Client: A histidine on an exposed-looking loop catches my eye in this site. The target is UPF0235 protein MBMB1_0306 from Methanobacteriales: MQAVKTTPQGITVMIEVSPKSDQFQITGYNKWRKTLEVKIKSPPTKGKANKELMKEFSQLTGHITDIVTGHKSRQKTILIHDMDEKSFNKILKDLNLIFD

My starting binder is a nanobody, numbered sequentially rather than by an antibody scheme: QVQLVESGGGLVQAGGSLRLSCAASGFTIDYHNMAWYRQAPGKEREWVAAIAFDGSLTRYADSVKGRFTISRDNAKNTVYLQMNSLKPEDTAVYYCNVDLPDDDDYLRDYWGQGTQVTVSA

Predicted structure:
Amino acid sequence: MQAVKTTPQGITVMIEVSPKSDQFQITGYNKWRKTLEVKIKSPPTKGKANKELMKEFSQLTGHITDIVTGHKSRQKTILIHDMDEKSFNKILKDLNLIFD
Amino acid sequence: QVQLVESGGGLVQAGGSLRLSCAASGFTIDYHNMAWYRQAPGKEREWVAAIAFDGSLTRYADSVKGRFTISRDNAKNTVYLQMNSLKPEDTAVYYCNVDLPDDDDYLRDYWGQGTQVTVSA
């Protein structure tokens, strides 16, 4: 999946965020933007959205998550520390999310 | 204007304890994961511990797991490292670390000046 890239610190994941949803959810993959589509509960204020993303991805993976770029944008890159692509893809598969 | 100031280091005998503090200024730590690193003489700086922005997740290097505890007090804008059962191998300068977005929306790392911890046999 081209949204996910290995780095020395872990993996980066390109995401596109839709705010004000009823739950946090990874919903799909946009093949043209090469981003995971993510719904979040928080309103569109940047601080709340970023806190929710860091919290939810950290809880999902068991690894600390940072926002690397796009702090003010719906299109963001996150860093999941000390994680590899295989482990992340298994998490997506366990959520019934399988992308080419 | 971003500053991290470590304190609480010193000389301690093996088996002893120290509590390090990292006071942040120029930003609030509420939105940021925080970490401790250390550097022993003649070695590269190594990661020690990290804590999520909301305190919900902590991570530790294998060499300190079970002995060190990272914590945060967002109201005091301060991060702590409680170091128990200290060993001579823990002798190092300890640094607090945060990554903050710059004007170009890239994370830039910031470091304190460090605090010396010396553990005698």

How do they meet?

Consultant: Every structure and outcome here is computed, and no affinity is measured. The nanobody's CDR3 lies along the target's strand from Asp66 to Thr69 and reaches that histidine, His71. CDR2 covers the target's Gly62–Ile64 loop and a helix carrying Lys51, Met54 and Lys55. In CDR1, Tyr31 rests on Lys51, while Asn33 hydrogen-bonds to the target's Thr65 backbone and Asp66. Each round substitutes binder residues in the best design so far, the baseline.

Client: Does Ile51→Phe + Tyr106→Lys disrupt association with the target?

Consultant: No, predicted association is unaffected. In CDR2, either residue at 51 only grazes the target's Ile64. In CDR3, Tyr106 packs on Thr69, whereas lysine just brushes Val68 and His71. The binder's Leu107 gains a backbone hydrogen bond with Val68, but the baseline stays.

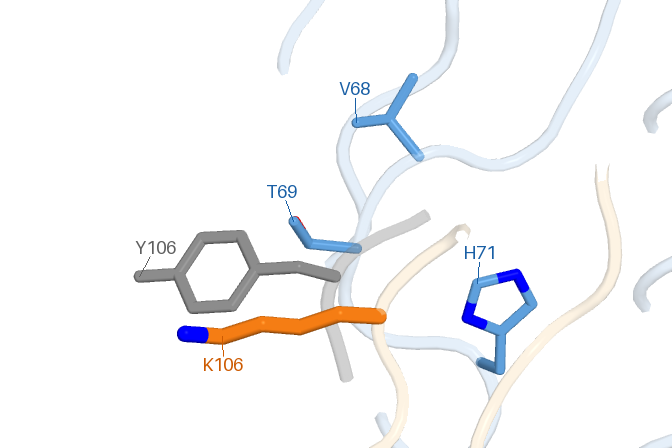
Tyr106→Lys near target Val68, Thr69 and His71, with the old side chain gray, the new one orange and target residues blue. Only one of the repeated predictions is pictured each time, with dashes for its possible hydrogen bonds; the text counts only contacts that most of the models share.

Client: Would Leu57→Asn be preferred over the baseline?

Consultant: No, the baseline is predicted to bind better. Leu57 in CDR2 packs against the target's Gly62, His63 and Ile64, and with asparagine no reliable pose emerges. A polar amide is probably a poor replacement for leucine's hydrophobic cover.

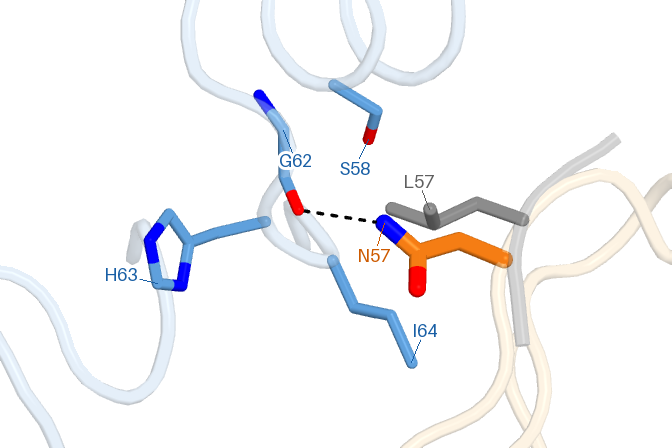
Leu57→Asn beside target Ser58, Gly62, His63 and Ile64.

Client: Would you keep Ala50→Ser or drop it?

Consultant: Either way; predicted binding doesn't shift, so the baseline stands. Both small CDR2 side chains sit at the fringe of the target's Ile64. The backbone bond between Leu107 and Val68 appears again, without evident benefit.

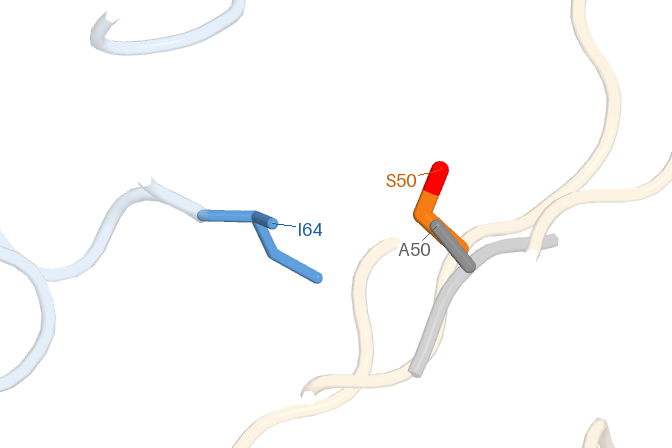
Ala50→Ser near target Ile64.

Client: Would Phe53→Met bind weaker than the baseline, or stronger?

Consultant: Weaker, the prediction says. Phe53 in CDR2 lies against Lys51, Met54 and Lys55 on the target's helix, while the methionine variant cannot be placed with confidence. Lysines have long hydrocarbon stems, and a flat, rigid ring may cover them better than a flexible chain does.

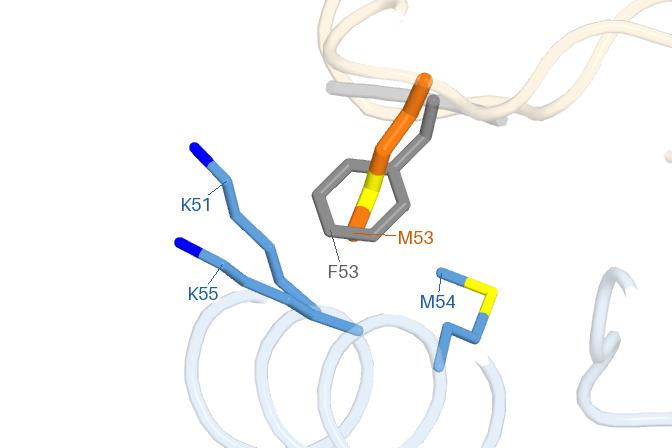
Phe53→Met against target Lys51, Met54 and Lys55.

Client: Does Tyr31→Arg disrupt association?

Consultant: Yes, it is predicted to. Tyrosine packs on the target's Lys51, and arginine leaves the binder's placement uncertain. Bringing a positive charge up to a lysine is a plausible cause.

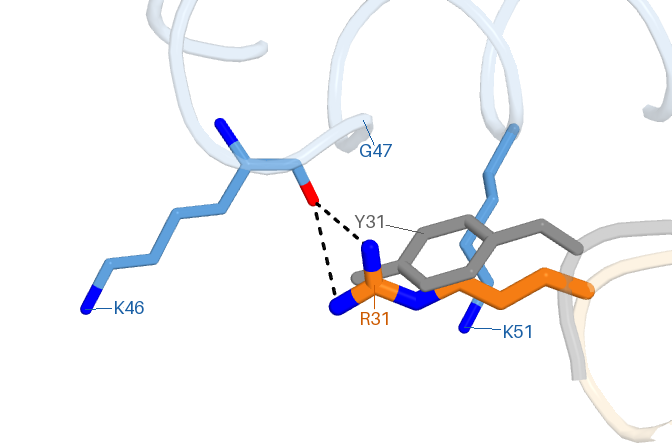
Tyr31→Arg near target Lys46, Gly47 and Lys51.

Client: Would Tyr106→His be preferred for engaging the target?

Consultant: Yes, it is predicted to bind better and becomes the baseline. Tyrosine's packing on the target's Thr69 gives way to light contact with Val68 and Thr69. That doesn't explain the gain, though it suggests the packing is dispensable.

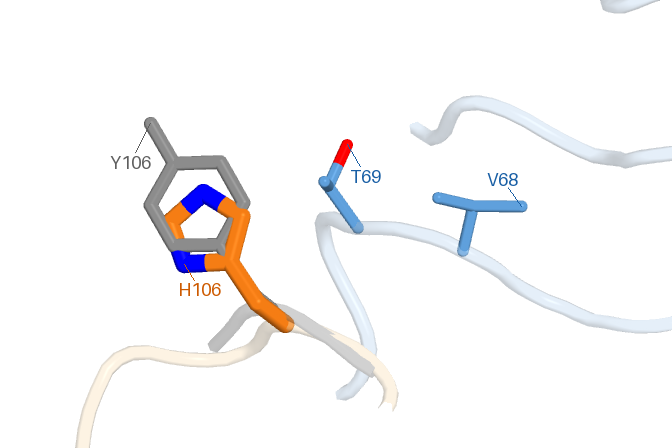
Tyr106→His beside target Val68 and Thr69.

Client: Keep or drop Leu107→Asn?

Consultant: Keep it; predicted binding improves, so it joins the baseline. Leucine packs on the target's Asp66 and Val68. Asparagine still lies against Val68 and adds hydrogen bonds to the Ile67 backbone and to His71. An amide can both donate and accept such bonds, which seems to suit this stretch.

The neighbours rearrange too. The binder's Asp104 engages the backbone at Gly70 and His71, Asp105 gives up its Thr69 packing and Gly70 bond, and Arg59 eases off Ile64.

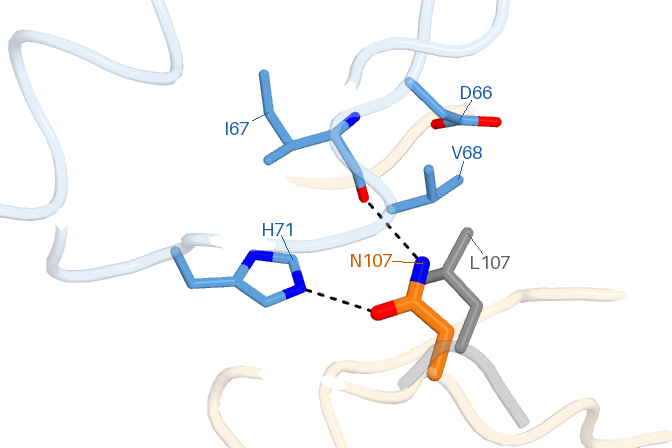
Leu107→Asn among target Asp66, Ile67, Val68 and His71.

Client: Would Asn107→Ser bind weaker or stronger?

Consultant: Weaker in the model, so asparagine stays. Serine hydrogen-bonds to the target's Val68 backbone but loses the links to Ile67 and His71. Polarity alone appears insufficient, and serine may be too short to bridge those partners.

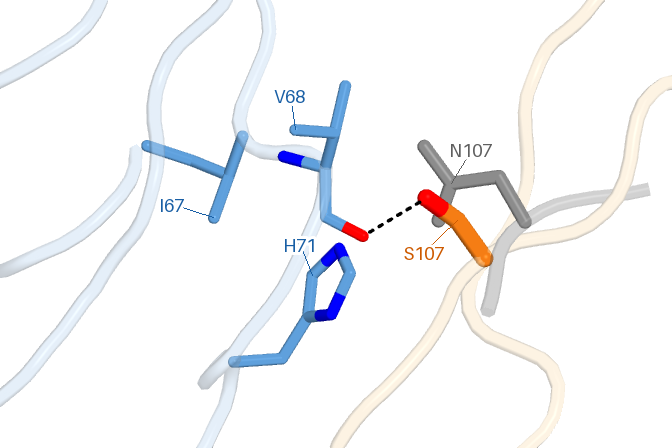
Asn107→Ser near target Ile67, Val68 and His71.

Client: Does Tyr31→Ser disrupt association?

Consultant: No, predicted association is promoted, and serine is carried forward. Where the ring packs on the target's Lys51, the small hydroxyl side chain hydrogen-bonds to it. Taken with the arginine result, this suggests that Lys51 favors a neutral bonding partner, tolerates a ring and repels a positive charge.

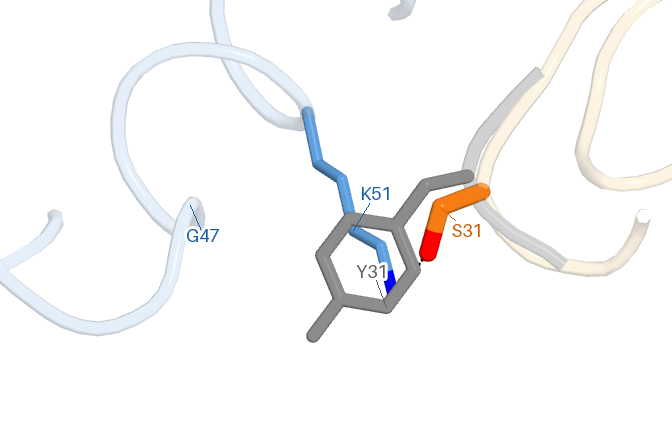
Tyr31→Ser near target Gly47 and Lys51.

Client: Would Ala52→Ser + His106→Tyr be preferred over the baseline?

Consultant: No; neither design is predicted to bind better, and the baseline holds. Position 52 in CDR2 only skims the target's Ile64, and 106 skims Val68 and His71, both before and after. Histidine's earlier advantage may depend on its surroundings, but the paired substitution leaves that open.

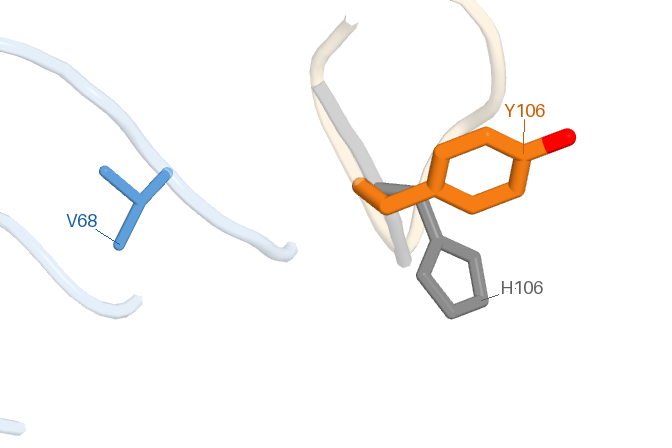
His106→Tyr near target Val68.

Client: Would you keep Arg59→Tyr or drop it?

Consultant: Drop it; predicted binding suffers badly. Arg59 in CDR2 makes only glancing contact with the target's Gly62, His63, Ile64 and Asp82, yet tyrosine yields no dependable pose. Arginine's charge may complement Asp82, or a stiff ring may fit poorly here.

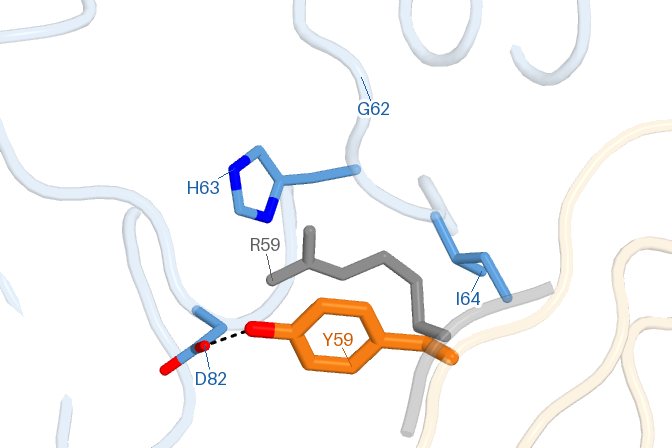
Arg59→Tyr near target Gly62, His63, Ile64 and Asp82.

Client: Would His106→Lys + Asp109→Ser bind weaker or stronger?

Consultant: Stronger, by prediction, and both enter the baseline. Histidine brushes the target's Val68 and His71, lysine only Val68, and position 109 in CDR3 has no lasting contact either way. Elsewhere in the binder, Arg59 settles back on Ile64, and Asp105 takes over Gly70 as Asp104 lets go of that loop.

Both substitutions make an acidic CDR3 less negative, which might help it settle near the target's Asp66. Neither can be credited alone.

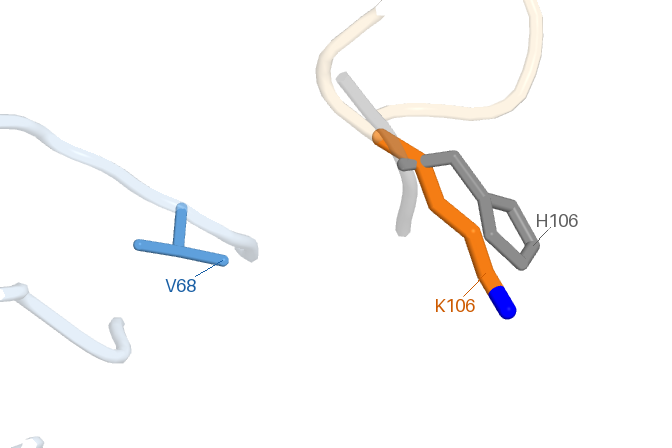
His106→Lys near target Val68.

Client: Does Ser56→Ala disrupt association?

Consultant: No, modelled association is much the same, and serine remains. Neither side chain at this CDR2 position touches the target consistently, so the hydroxyl seems to contribute little.

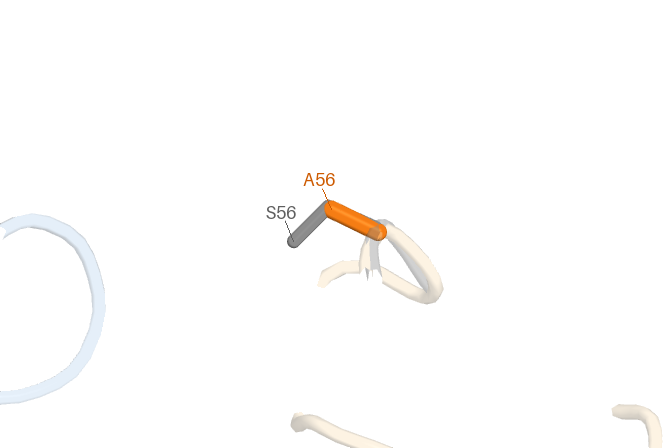
Ser56→Ala, with no target residue close enough to draw.

Client: On this baseline, would Arg59→Tyr be preferred?

Consultant: No, the baseline is predicted to bind far better. Tyrosine does find a pose this time, against the target's His63 and Asp82, but arginine's packing on Ile64 is lost. A large penalty in both backgrounds points to the residue itself, perhaps its shape or missing charge.

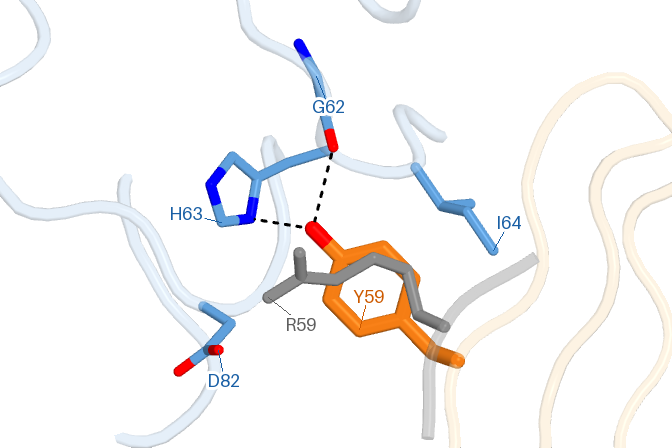
Arg59→Tyr on the later baseline, near target Gly62, His63, Ile64 and Asp82.

Client: Keep or drop Asp105→Glu?

Consultant: Either way; computed binding hardly moves, so aspartate stays. Asp105 packs on the target's Gly70 and His71, hydrogen-bonding to their backbone and to the histidine itself. The longer glutamate rests on Lys72 instead. That contact may compensate, or the original bonds may matter less than they appear to.

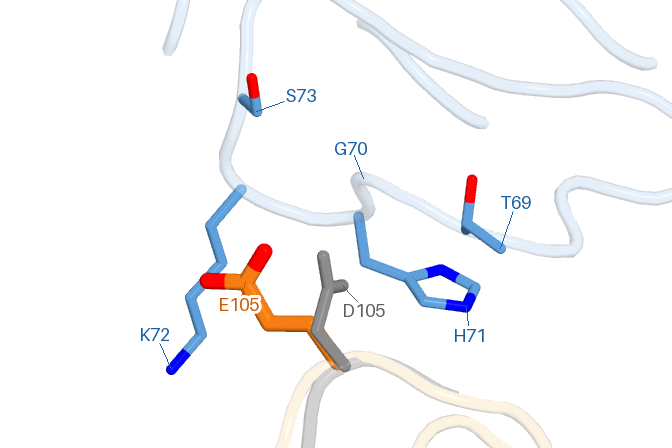
Asp105→Glu along the target stretch from Thr69 to Ser73.

Client: Would Asp104→Tyr bind weaker or stronger?

Consultant: Probably neither; the predictions are roughly equal, leaving the baseline as it is. Asp104 has no persistent target contact in this design, and tyrosine finds none either.

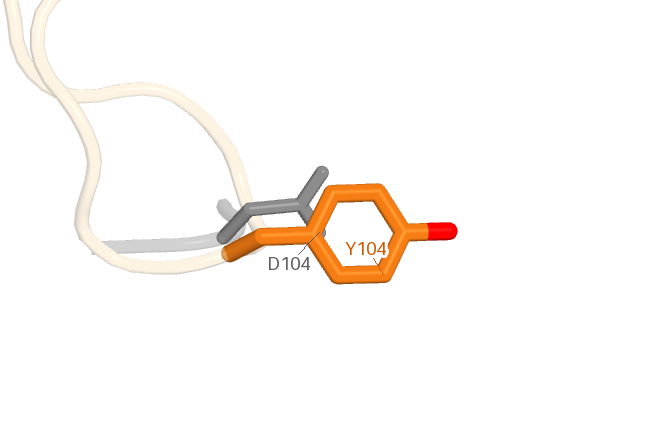
Asp104→Tyr, with no target residue near enough to show.

Client: Does Asp105→Phe disrupt association?

Consultant: No, predicted association is about level, and the baseline is retained. Phenylalanine abandons aspartate's hydrogen bonds and only grazes the target's Val68 and Thr69, while the binder's Arg59 loses its packing on Ile64. However, Asp104 moves in to bond with the Gly70 and His71 backbone, so the adjacent aspartates seem able to cover for each other.

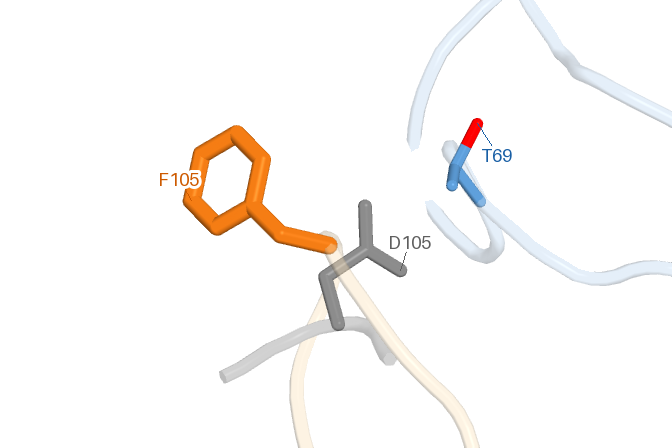
Asp105→Phe near target Thr69, with the old binder laid onto the new pose.

Client: Would Arg59→Lys be preferred over the baseline?

Consultant: No; neither is expected to bind better, so arginine stays. Lysine preserves the packing on the target's Ile64 and adds a hydrogen bond to the Gly62 backbone, while the binder's Leu57 loses its packing on Gly62. Set against tyrosine, this suggests that a long, flexible, positive side chain suits the position.

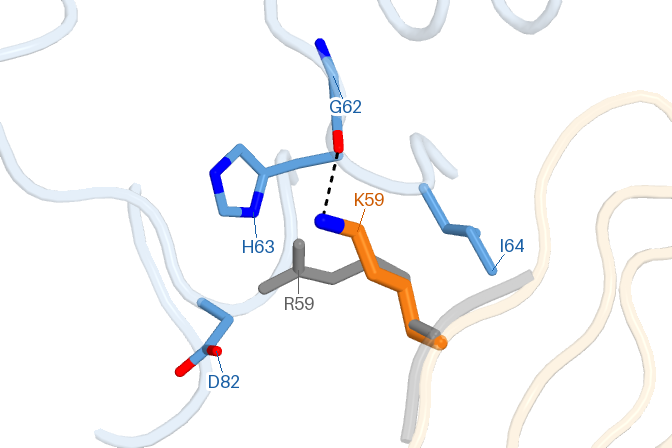
Arg59→Lys near target Gly62, His63, Ile64 and Asp82.

Client: Which design comes out best overall?

Consultant: The one carrying Tyr31→Ser + Tyr106→Lys + Leu107→Asn + Asp109→Ser. It is predicted to bind far better than the starting nanobody, with a confidently modelled interface: QVQLVESGGGLVQAGGSLRLSCAASGFTIDSHNMAWYRQAPGKEREWVAAIAFDGSLTRYADSVKGRFTISRDNAKNTVYLQMNSLKPEDTAVYYCNVDLPDDDDKNRSYWGQGTQVTVSA

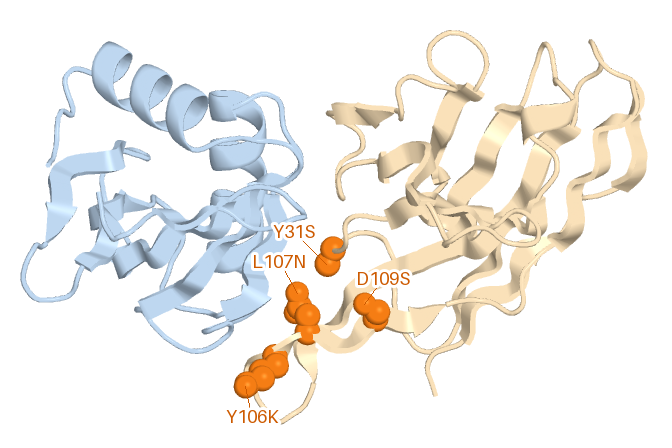
The whole final complex, with the target pale blue, the binder pale orange and side chains that differ from the start as orange spheres.

Client: What does this target want from a binder?

Consultant: The predictions favor hydrophobic cover from CDR2, flanked by well-placed polar groups. The binder's Phe53 supplies a ring for the target's helix, Leu57 covers the Gly62–Ile64 loop, and arginine or lysine at 59 packs on Ile64. A small hydroxyl at 31 suits the target's Lys51, and an amide at 107 links the Ile67 backbone with His71.

The binder's Asn33 bonds to Thr65 and Asp66, and Pro101 packs on His71, though neither is varied. An aspartate at 104 or 105 usually meets the target's Gly70 and His71, but each is individually replaceable. Lys106 and Ser109 are favored as a pair, while the substitutions at 50, 51, 52 and 56 show no predicted benefit.

The predictions argue against arginine at binder position 31, methionine at 53, asparagine at 57, serine at 107 and, most strongly, tyrosine at 59.